Designing a nanobody against the KH-like domain of Der

An aspartate sits on a helix of the target, offering hydrogen bonds right beside a hydrophobic patch. That target is the KH-like domain of the GTPase Der from Hahella chejuensis, and the binder is a nanobody. All structures and outcomes here are computed predictions, and none has been checked by experiment.

Target sequence: AKWSTNQLTTLLEDAVSQHQPPMVNGRRIKLRYAHQGGSNPPLIIVHGNQTDALPNSYKRYLENTFRKVLKVVGTPIRFEFRSGE

Starting binder: QLQLVESGGGLVQAGGSLRLSCTASGSSFAMGWFRQGPGKEREFVAVILPRSGSTYYVDSVKGRFTISRDNAKNTLYLQMNSLKSEDTAVYYCAAIKLGIGVTMYWGKGTRVTVSS

Backbone model:
């Protein structure tokens, strides 16, 4: 399946609004947008700052939210978190 | 503990329309519809994110089905137009709540039968 950058970014924004990423080094990790970088399995790429500092629990929160909303139950979703734009 | 109650299912001729409703007992992060046809696994149909209003559809229903929500009534709708025999299924309302984990709630389902 393919999803647009707008669809994925809107989902990301809603997920972040429900449960914010933590503070790291006195600054909140900001997640800016998401897009699909591949298929088989789907790859969701999330861009922001300080993304290598995201706790595994927060990454799992995002993965579970995306999986349930985007109907990829039973299909692995891969995530990459990239800093900078 | 979120309660979901579907209604609006029934018999309809191919090419016809039905509108399904689902009343929720509280708010949720996302609400949607799934369906299970005879001898098949439950499949995704459509979802709406109440905060943003964003919608997502399975390709087979795009242009024919419209998901919407009445925020004041916590009621989810699925307008199904140009129905086909392959749309025959039990349609389930679903909701996603975010908290400690991600929890999915299901209604009991409403049957839709499309006659050829």
């Amino acid at each position: 399946a393919k999803w647009s950058t707008n669809q994925l970014t809107t989902l990301l924004e809603d997920a972040v609004s429900q449960h914010q990423p933590p503070m790291v080094n006195g600054r909140r990790i900001k997640l800016r947008y998401a897009h699909q970088g591949g298929s088989n399995p789907p790859l969701i790429i999330v861009h922001g700052n300080q993304t290598d500092a995201l706790p595994n629990s927060y990454k799992r929160y995002l993965e579970n939210t995306f999986r349930k909303v985007l109907k990829v139950v039973g299909t692995p979703i891969r995530f990459e978190f990239r800093s900078g734009e | 503990q979120l309660q979901l109650v579907e209604s609006g299912g029934g018999l309809v001729q191919a090419g016809g329309s039905l509108r399904l409703s689902c009343t929720a007992s509280g708010s949720s992060f996302a609400m949607g519809w799934f369906r299970q046809g005879p001898g098949k696994e439950r499949e995704f149909v459509a979802v709406i994110l109440p905060r943003s209003g964003s919608t997502y559809y399975v390709d087979s229903v795009k242009g024919r089905f419209t998901i919407s929500r009445d925020n004041a009534k916590n009621t989810l709708y699925l307008q199904m137009n140009s129905l086909k025999s392959e749309d025959t299924a039990v349609y389930y309302c679903a909701a996603i709540k975010l908290g400690i984990g991600v929890t999915m709630y299901w209604g009991k389902g409403t049957r839709v039968t499309v006659s050829s």

Numbering runs sequentially along each chain, without an antibody scheme. Substitutions are always in the binder, whose binding loops are CDR1, CDR2 and CDR3. Each variant is made from and compared with the current lead, initially the starting binder.

Variant 1. Problem: Phe29 in CDR1 rests against target Leu11, Asp14, Ala15, Gln18, Thr65 and Val69. Is p.Phe29Lys positive, negative or null for predicted affinity? Solution: Negative, most likely, so it is dropped. The binder cannot be placed reliably, perhaps because a charge suits this largely hydrophobic patch poorly.

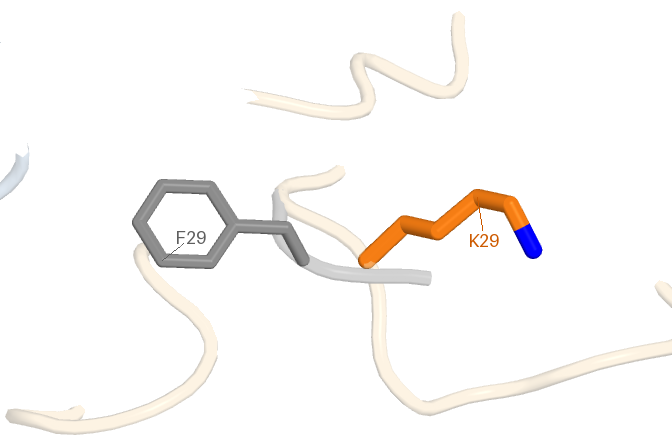
The p.Phe29Lys site, with the old binder laid onto the new pose, shows the old side chain gray and the new orange, with no target residue (blue elsewhere) near enough to draw. Dashes in these pictures mark polar contacts in a single prediction; the text goes by what most predictions agree on, which may be fewer bonds.

Variant 2. Problem: Ser54 in CDR2 grazes target Thr10. Would p.Ser54Gly hurt how the binder sticks? Solution: No, no real effect is predicted, and the current lead stays. The new pose is uncertain, so contacts cannot explain the result.

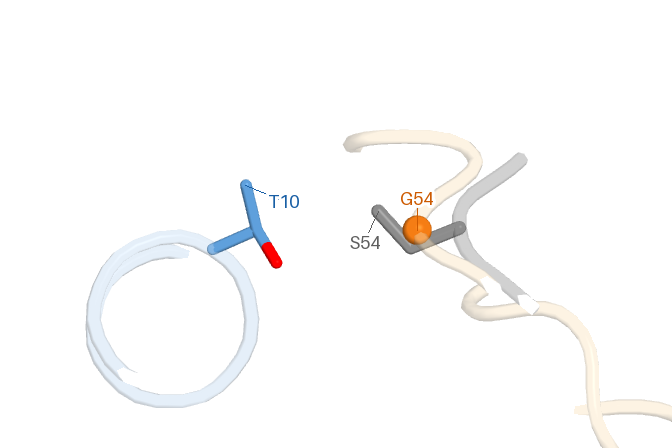
The p.Ser54Gly substitution beside target Thr10.

Variant 3. Problem: Pro50 in CDR2 has no lasting target contact, while Ile96 in CDR3 meets target Lys68 and Val69. Would you expect p.Pro50Val with p.Ile96Leu to destabilise the complex? Solution: No, it is predicted to be greatly stabilised, and both carry forward. Val50 makes no steady contact, and Leu96 keeps only Lys68. Binder Ser54 and Met104 now press on target Thr10 and Lys68 respectively, while Phe29 leaves Gln18. The loops may settle better, but neither substitution can be credited alone.

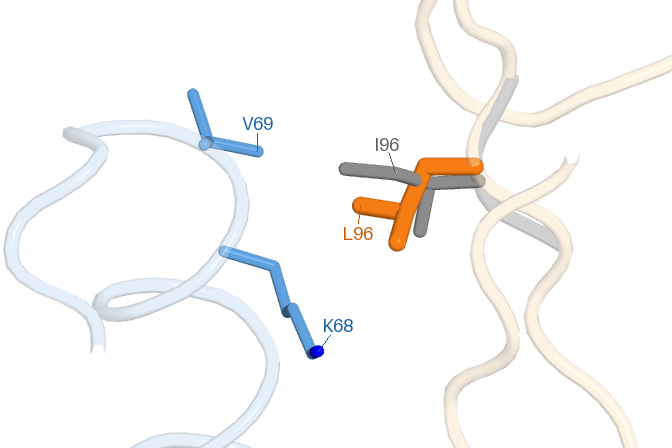
The p.Ile96Leu substitution with target Lys68 and Val69.

Variant 4. Problem: In CDR3, Leu98 touches target Gln18, Tyr61 and Thr65, while Thr103 has no regular partner. Does p.Leu98Thr with p.Thr103Lys strengthen, weaken or preserve binding? Solution: Preserves it, by this prediction, and neither is kept. Thr98 retains only Tyr61, and Lys103 stays unengaged. Several contacts shift elsewhere, with no evident net benefit.

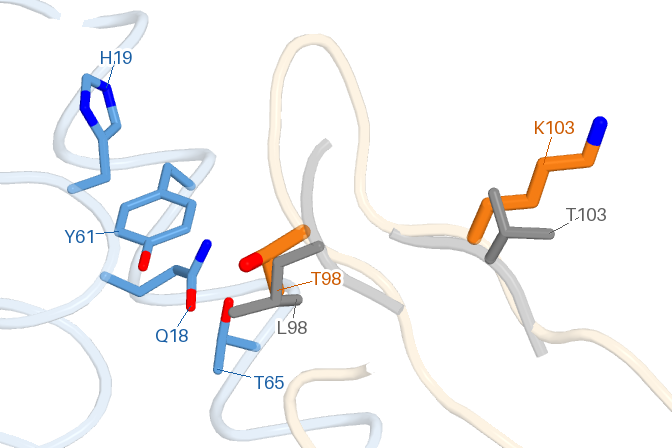
The p.Leu98Thr and p.Thr103Lys substitutions with target Gln18, His19, Tyr61 and Thr65.

Variant 5. Problem: Binder Ser54 now lies against target Thr10. How would you rate p.Ser54Ala for predicted affinity? Solution: Slightly positive, and it joins the current lead. Ala54 only brushes Thr10, but binder Ser52 gains a backbone hydrogen bond to target Asp14, suggesting a small, useful adjustment of CDR2.

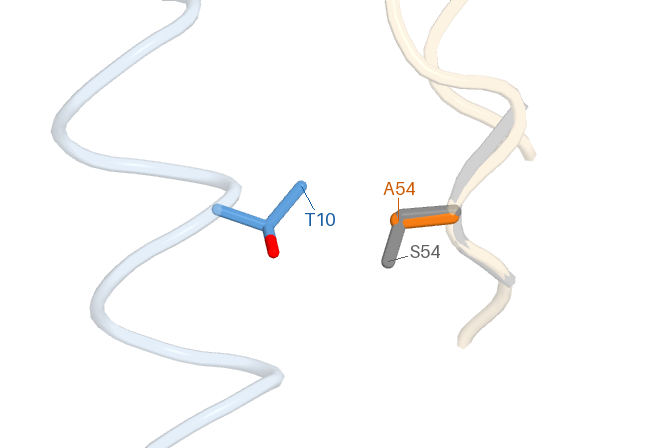
The p.Ser54Ala substitution beside target Thr10.

Variant 6. Problem: Binder Leu96 contacts target Lys68, while Leu98 touches target Gln18 and Tyr61, with a backbone hydrogen bond to Gln18. Would p.Leu96Arg with p.Leu98Ser hurt binding? Solution: Yes, the pair is predicted to hurt badly and is discarded. No dependable pose emerges. Repulsion between arginine and Lys68, lost hydrophobic surface, or both could be responsible.

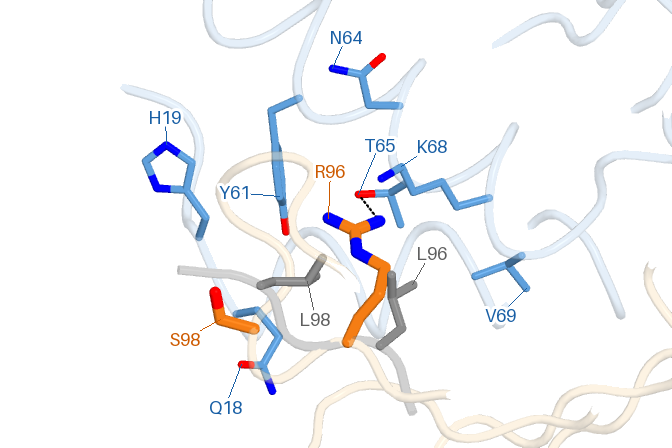
The p.Leu96Arg and p.Leu98Ser substitutions with target residues including Gln18, Tyr61 and Lys68.

Variant 7. Problem: Binder Phe29 sits against target Leu11, Asp14, Ala15 and Thr65, and Leu98 against target Gln18 and Tyr61. Would p.Phe29Tyr with p.Leu98Asn destabilise the complex? Solution: Yes, severe destabilisation is predicted, so neither stays. The pose becomes unreliable. Both put polar groups where hydrophobic side chains were packed, a plausible cost, though their effects cannot be separated.

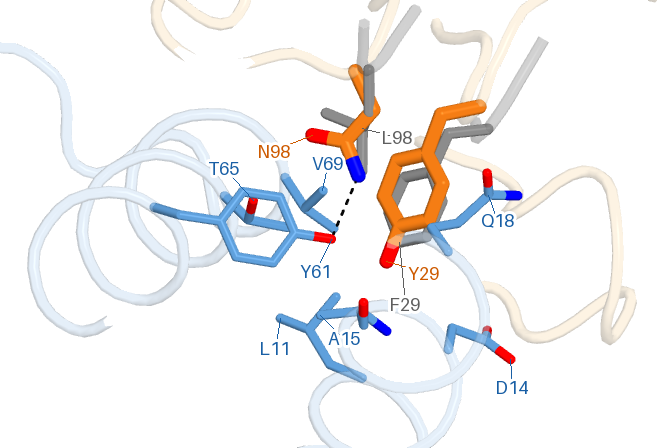
The p.Phe29Tyr and p.Leu98Asn substitutions with target residues including Leu11, Ala15, Gln18 and Tyr61.

Variant 8. Problem: Arg51 in CDR2 forms a salt bridge with target Asp14 and a hydrogen bond to target Ser17. What is your best estimate for p.Arg51Ile? Solution: It weakens predicted binding, and arginine stays. Isoleucine still touches Asp14 but can form neither polar interaction, which probably explains the decline.

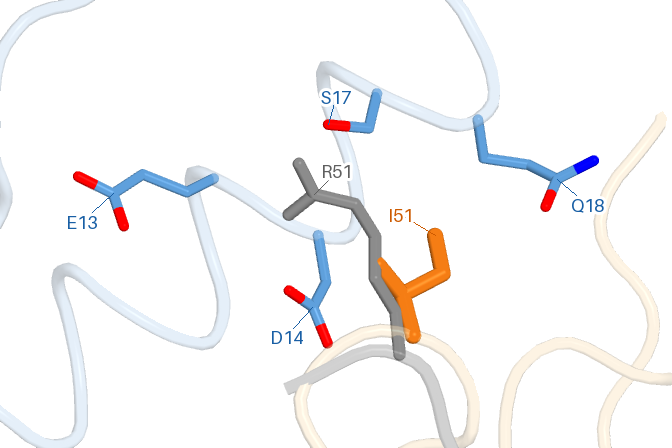
The p.Arg51Ile substitution with target Glu13, Asp14, Ser17 and Gln18.

Variant 9. Problem: Gly99 in CDR3 skims target His19. Is p.Gly99Ser positive, negative or null for predicted affinity? Solution: Slightly positive, and it carries forward. Serine also hardly reaches His19, but binder Leu98 gains a backbone hydrogen bond to that histidine, so the small benefit may be indirect.

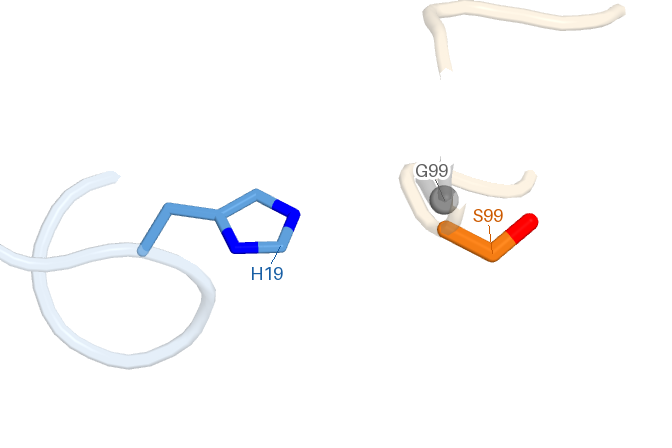
The p.Gly99Ser substitution beside target His19.

Variant 10. Problem: Binder Gly53 and Lys97 lack steady target contacts. Leu98 touches target Gln18, Tyr61 and Thr65 and bonds to His19, while Met104, late in CDR3, leans on target Lys68. Would p.Gly53Ser, p.Lys97Asp, p.Leu98Thr and p.Met104Glu together hurt binding? Solution: No, they are predicted to help, and all are kept. Glu104 forms salt bridges with target Lys68 and Lys71, Thr98 retains Tyr61 and the His19 backbone bond, and Ser53 and Asp97 remain unengaged. Charge pairing is a likely contributor, although no variant isolates it.

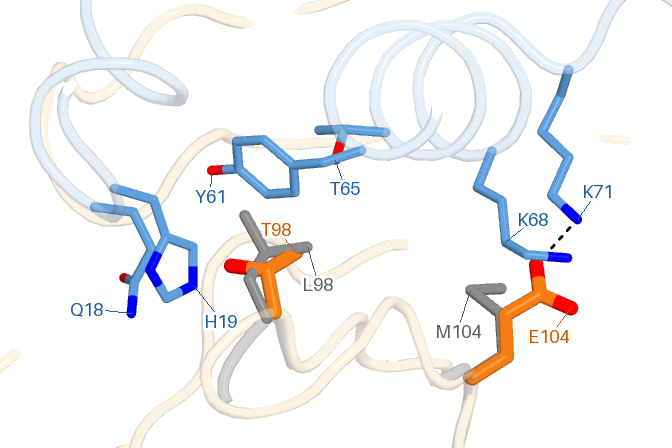
The p.Leu98Thr and p.Met104Glu substitutions with target residues including His19, Tyr61, Lys68 and Lys71.

Variant 11. Problem: Binder Thr103 still has no regular target partner. Would you expect p.Thr103Lys alone to destabilise the complex? Solution: No, predicted stability stays about the same, and threonine remains. Lysine finds no partner either, which may explain the tolerance, although binder Phe29 loses touch with target Val69.

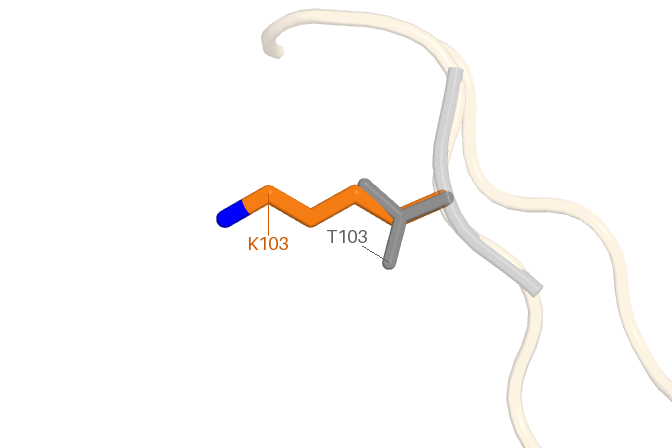
The p.Thr103Lys substitution, with no target residue close enough to draw.

Variant 12. Problem: Tyr56, at the edge of CDR2, touches target Gln7, Val69 and Leu70 and hydrogen-bonds to the Gln7 backbone. Does p.Tyr56Leu strengthen, weaken or preserve binding? Solution: Strengthens, by this prediction, and it enters the current lead. Leu56 keeps only the packing against Gln7, and binder Val102 leaves target Lys68. These losses do not explain the improvement.

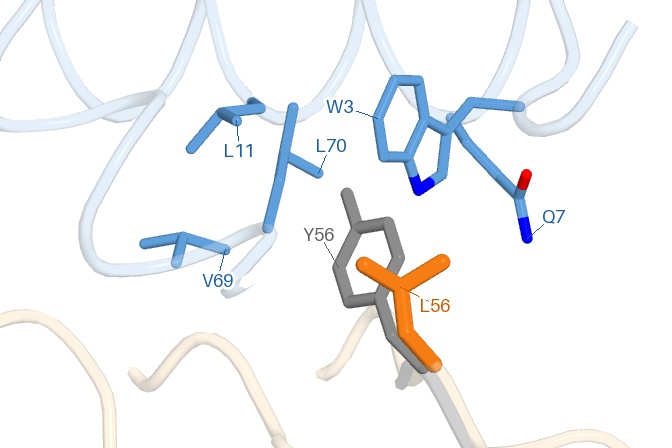
The p.Tyr56Leu substitution with target Trp3, Gln7, Leu11, Val69 and Leu70.

Variant 13. Problem: Leu49 in CDR2 nestles against target Leu11, Asp14 and Val69. How would you rate p.Leu49Ile for predicted affinity? Solution: Probably negative, with some doubt, so leucine stays. Ile49 misses Leu11 and binder Ser52 loses its backbone bond to Asp14, though Leu56 reaches target Trp3. Branching nearer the backbone may fit less well here.

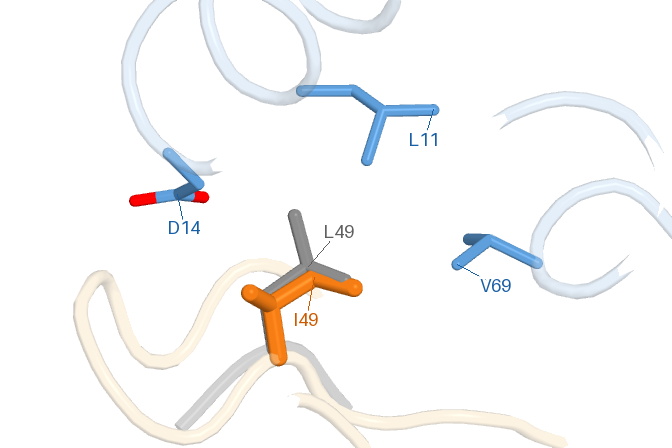
The p.Leu49Ile substitution with target Leu11, Asp14 and Val69.

Variant 14. Problem: Ser52 in CDR2 holds target Asp14 through backbone and side-chain hydrogen bonds. Would p.Ser52Arg hurt binding? Solution: Yes, it is predicted to hurt and is dropped. Arginine trades those bonds for salt bridges with target Glu13 and Asp14. Among other shifts, binder Glu104 loses its bridge to target Lys68, suggesting that the long side chain displaces the binder.

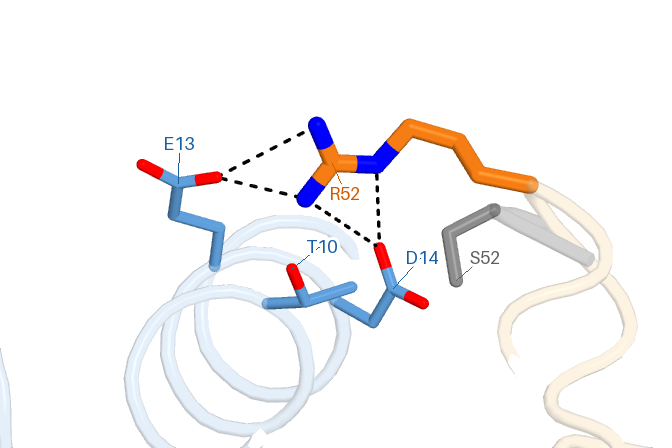
The p.Ser52Arg substitution with target Thr10, Glu13 and Asp14.

Variant 15. Problem: With binder Ser52 still bonded to target Asp14, would you expect p.Ser52Asn to destabilise the complex? Solution: Yes, the predicted loss is large, and serine stays. Asparagine hydrogen-bonds to Asp14, but the backbone bond disappears and binder Arg51 releases target Ser17, while CDR3 gains contacts. As with arginine, extra bulk may disturb CDR2, though size cannot explain why asparagine fares worse.

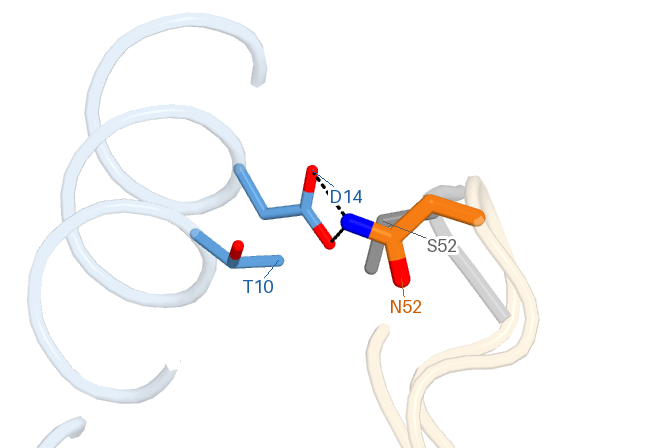
The p.Ser52Asn substitution with target Thr10 and Asp14.

Variant 16. Problem: Binder Ser99 lightly brushes target Gln18 and His19. What is your best estimate for the reversal p.Ser99Gly? Solution: It preserves predicted binding, and the current lead keeps serine. Glycine brushes the same residues, with some packing shifts elsewhere. Serine's earlier advantage therefore seems marginal or dependent on its neighbours.

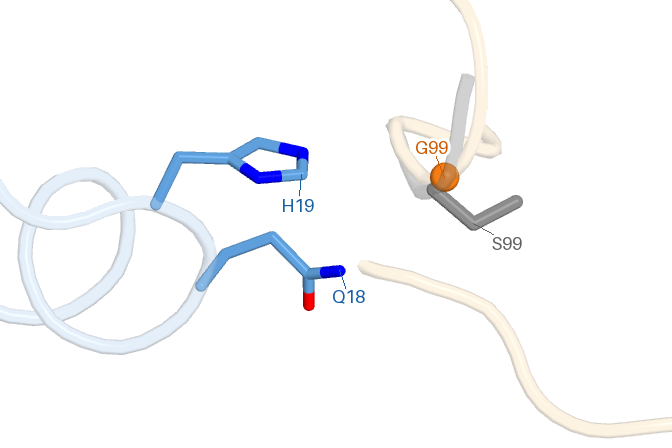
The p.Ser99Gly substitution with target Gln18 and His19.

Variant 17. Problem: Binder Leu96 touches target Lys68, and Glu104 forms salt bridges with target Lys68 and Lys71. Is p.Leu96Asp with p.Glu104Trp positive, negative or null for predicted affinity? Solution: Negative, most likely, so both are dropped. Asp96 pairs with Lys68, and Trp104 lies against that lysine and bonds to its backbone. However, the Lys71 bridge disappears, as do hydrogen bonds to target Ser17 and His19, and these losses may outweigh the gains.

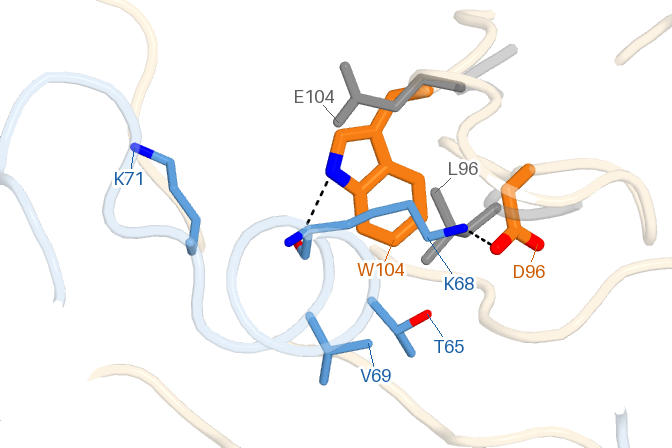
The p.Glu104Trp and p.Leu96Asp substitutions with target Thr65, Lys68, Val69 and Lys71.

Variant 18. Problem: Binder Phe29 covers target Leu11, Asp14, Ala15, Thr65 and Val69, while Arg51 engages target Asp14 and Ser17. Would p.Phe29Thr with p.Arg51Gln hurt binding? Solution: Yes, the pair is predicted to hurt greatly and is discarded. No trustworthy pose remains, plausibly because the aromatic ring and a salt bridge vanish together.

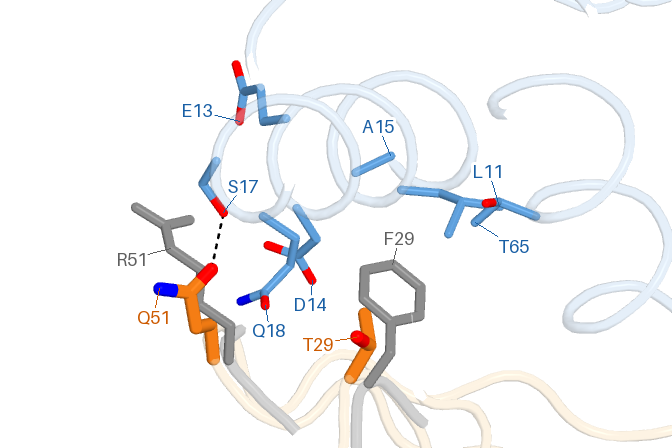
The p.Phe29Thr and p.Arg51Gln substitutions with target residues including Leu11, Asp14, Ser17 and Thr65.

The best design overall is variant 12, which has a confidently modelled interface and is predicted to bind far better than the start. It carries p.Pro50Val, p.Gly53Ser, p.Ser54Ala, p.Tyr56Leu, p.Ile96Leu, p.Lys97Asp, p.Leu98Thr, p.Gly99Ser and p.Met104Glu.

Final binder: QLQLVESGGGLVQAGGSLRLSCTASGSSFAMGWFRQGPGKEREFVAVILVRSSATLYVDSVKGRFTISRDNAKNTLYLQMNSLKSEDTAVYYCAALDTSIGVTEYWGKGTRVTVSS

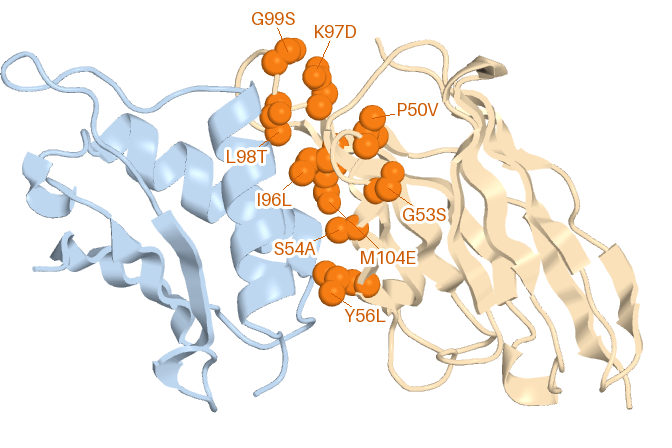
The whole final complex shows the target pale blue, the binder pale orange and side chains that differ from the start as orange spheres.

Against this target, the predictions favor a hydrophobic centre, with binder Phe29 and probably Leu49 covering target Leu11 and Val69. Beside it, they favor positively charged Arg51 and small, hydrogen-bonding Ser52 on the binder to hold target Asp14. Near target Lys68 and Lys71, they favor binder Leu96 and acidic Glu104, though each is tested only in combination, while binder Phe34 and Phe44 add packing. At binder position 56, leucine is preferred to tyrosine, and threonine suffices at 98 to meet target His19 and Tyr61. Binder positions 99 and 103 tolerate the alternatives tried.

The predictions argue against charged or more polar replacements for binder Phe29, removing the charge at 51, and enlarging 52. Combinations that put either charge at 96 also fare poorly, and a new salt bridge is best avoided when it costs the interface its existing bonds.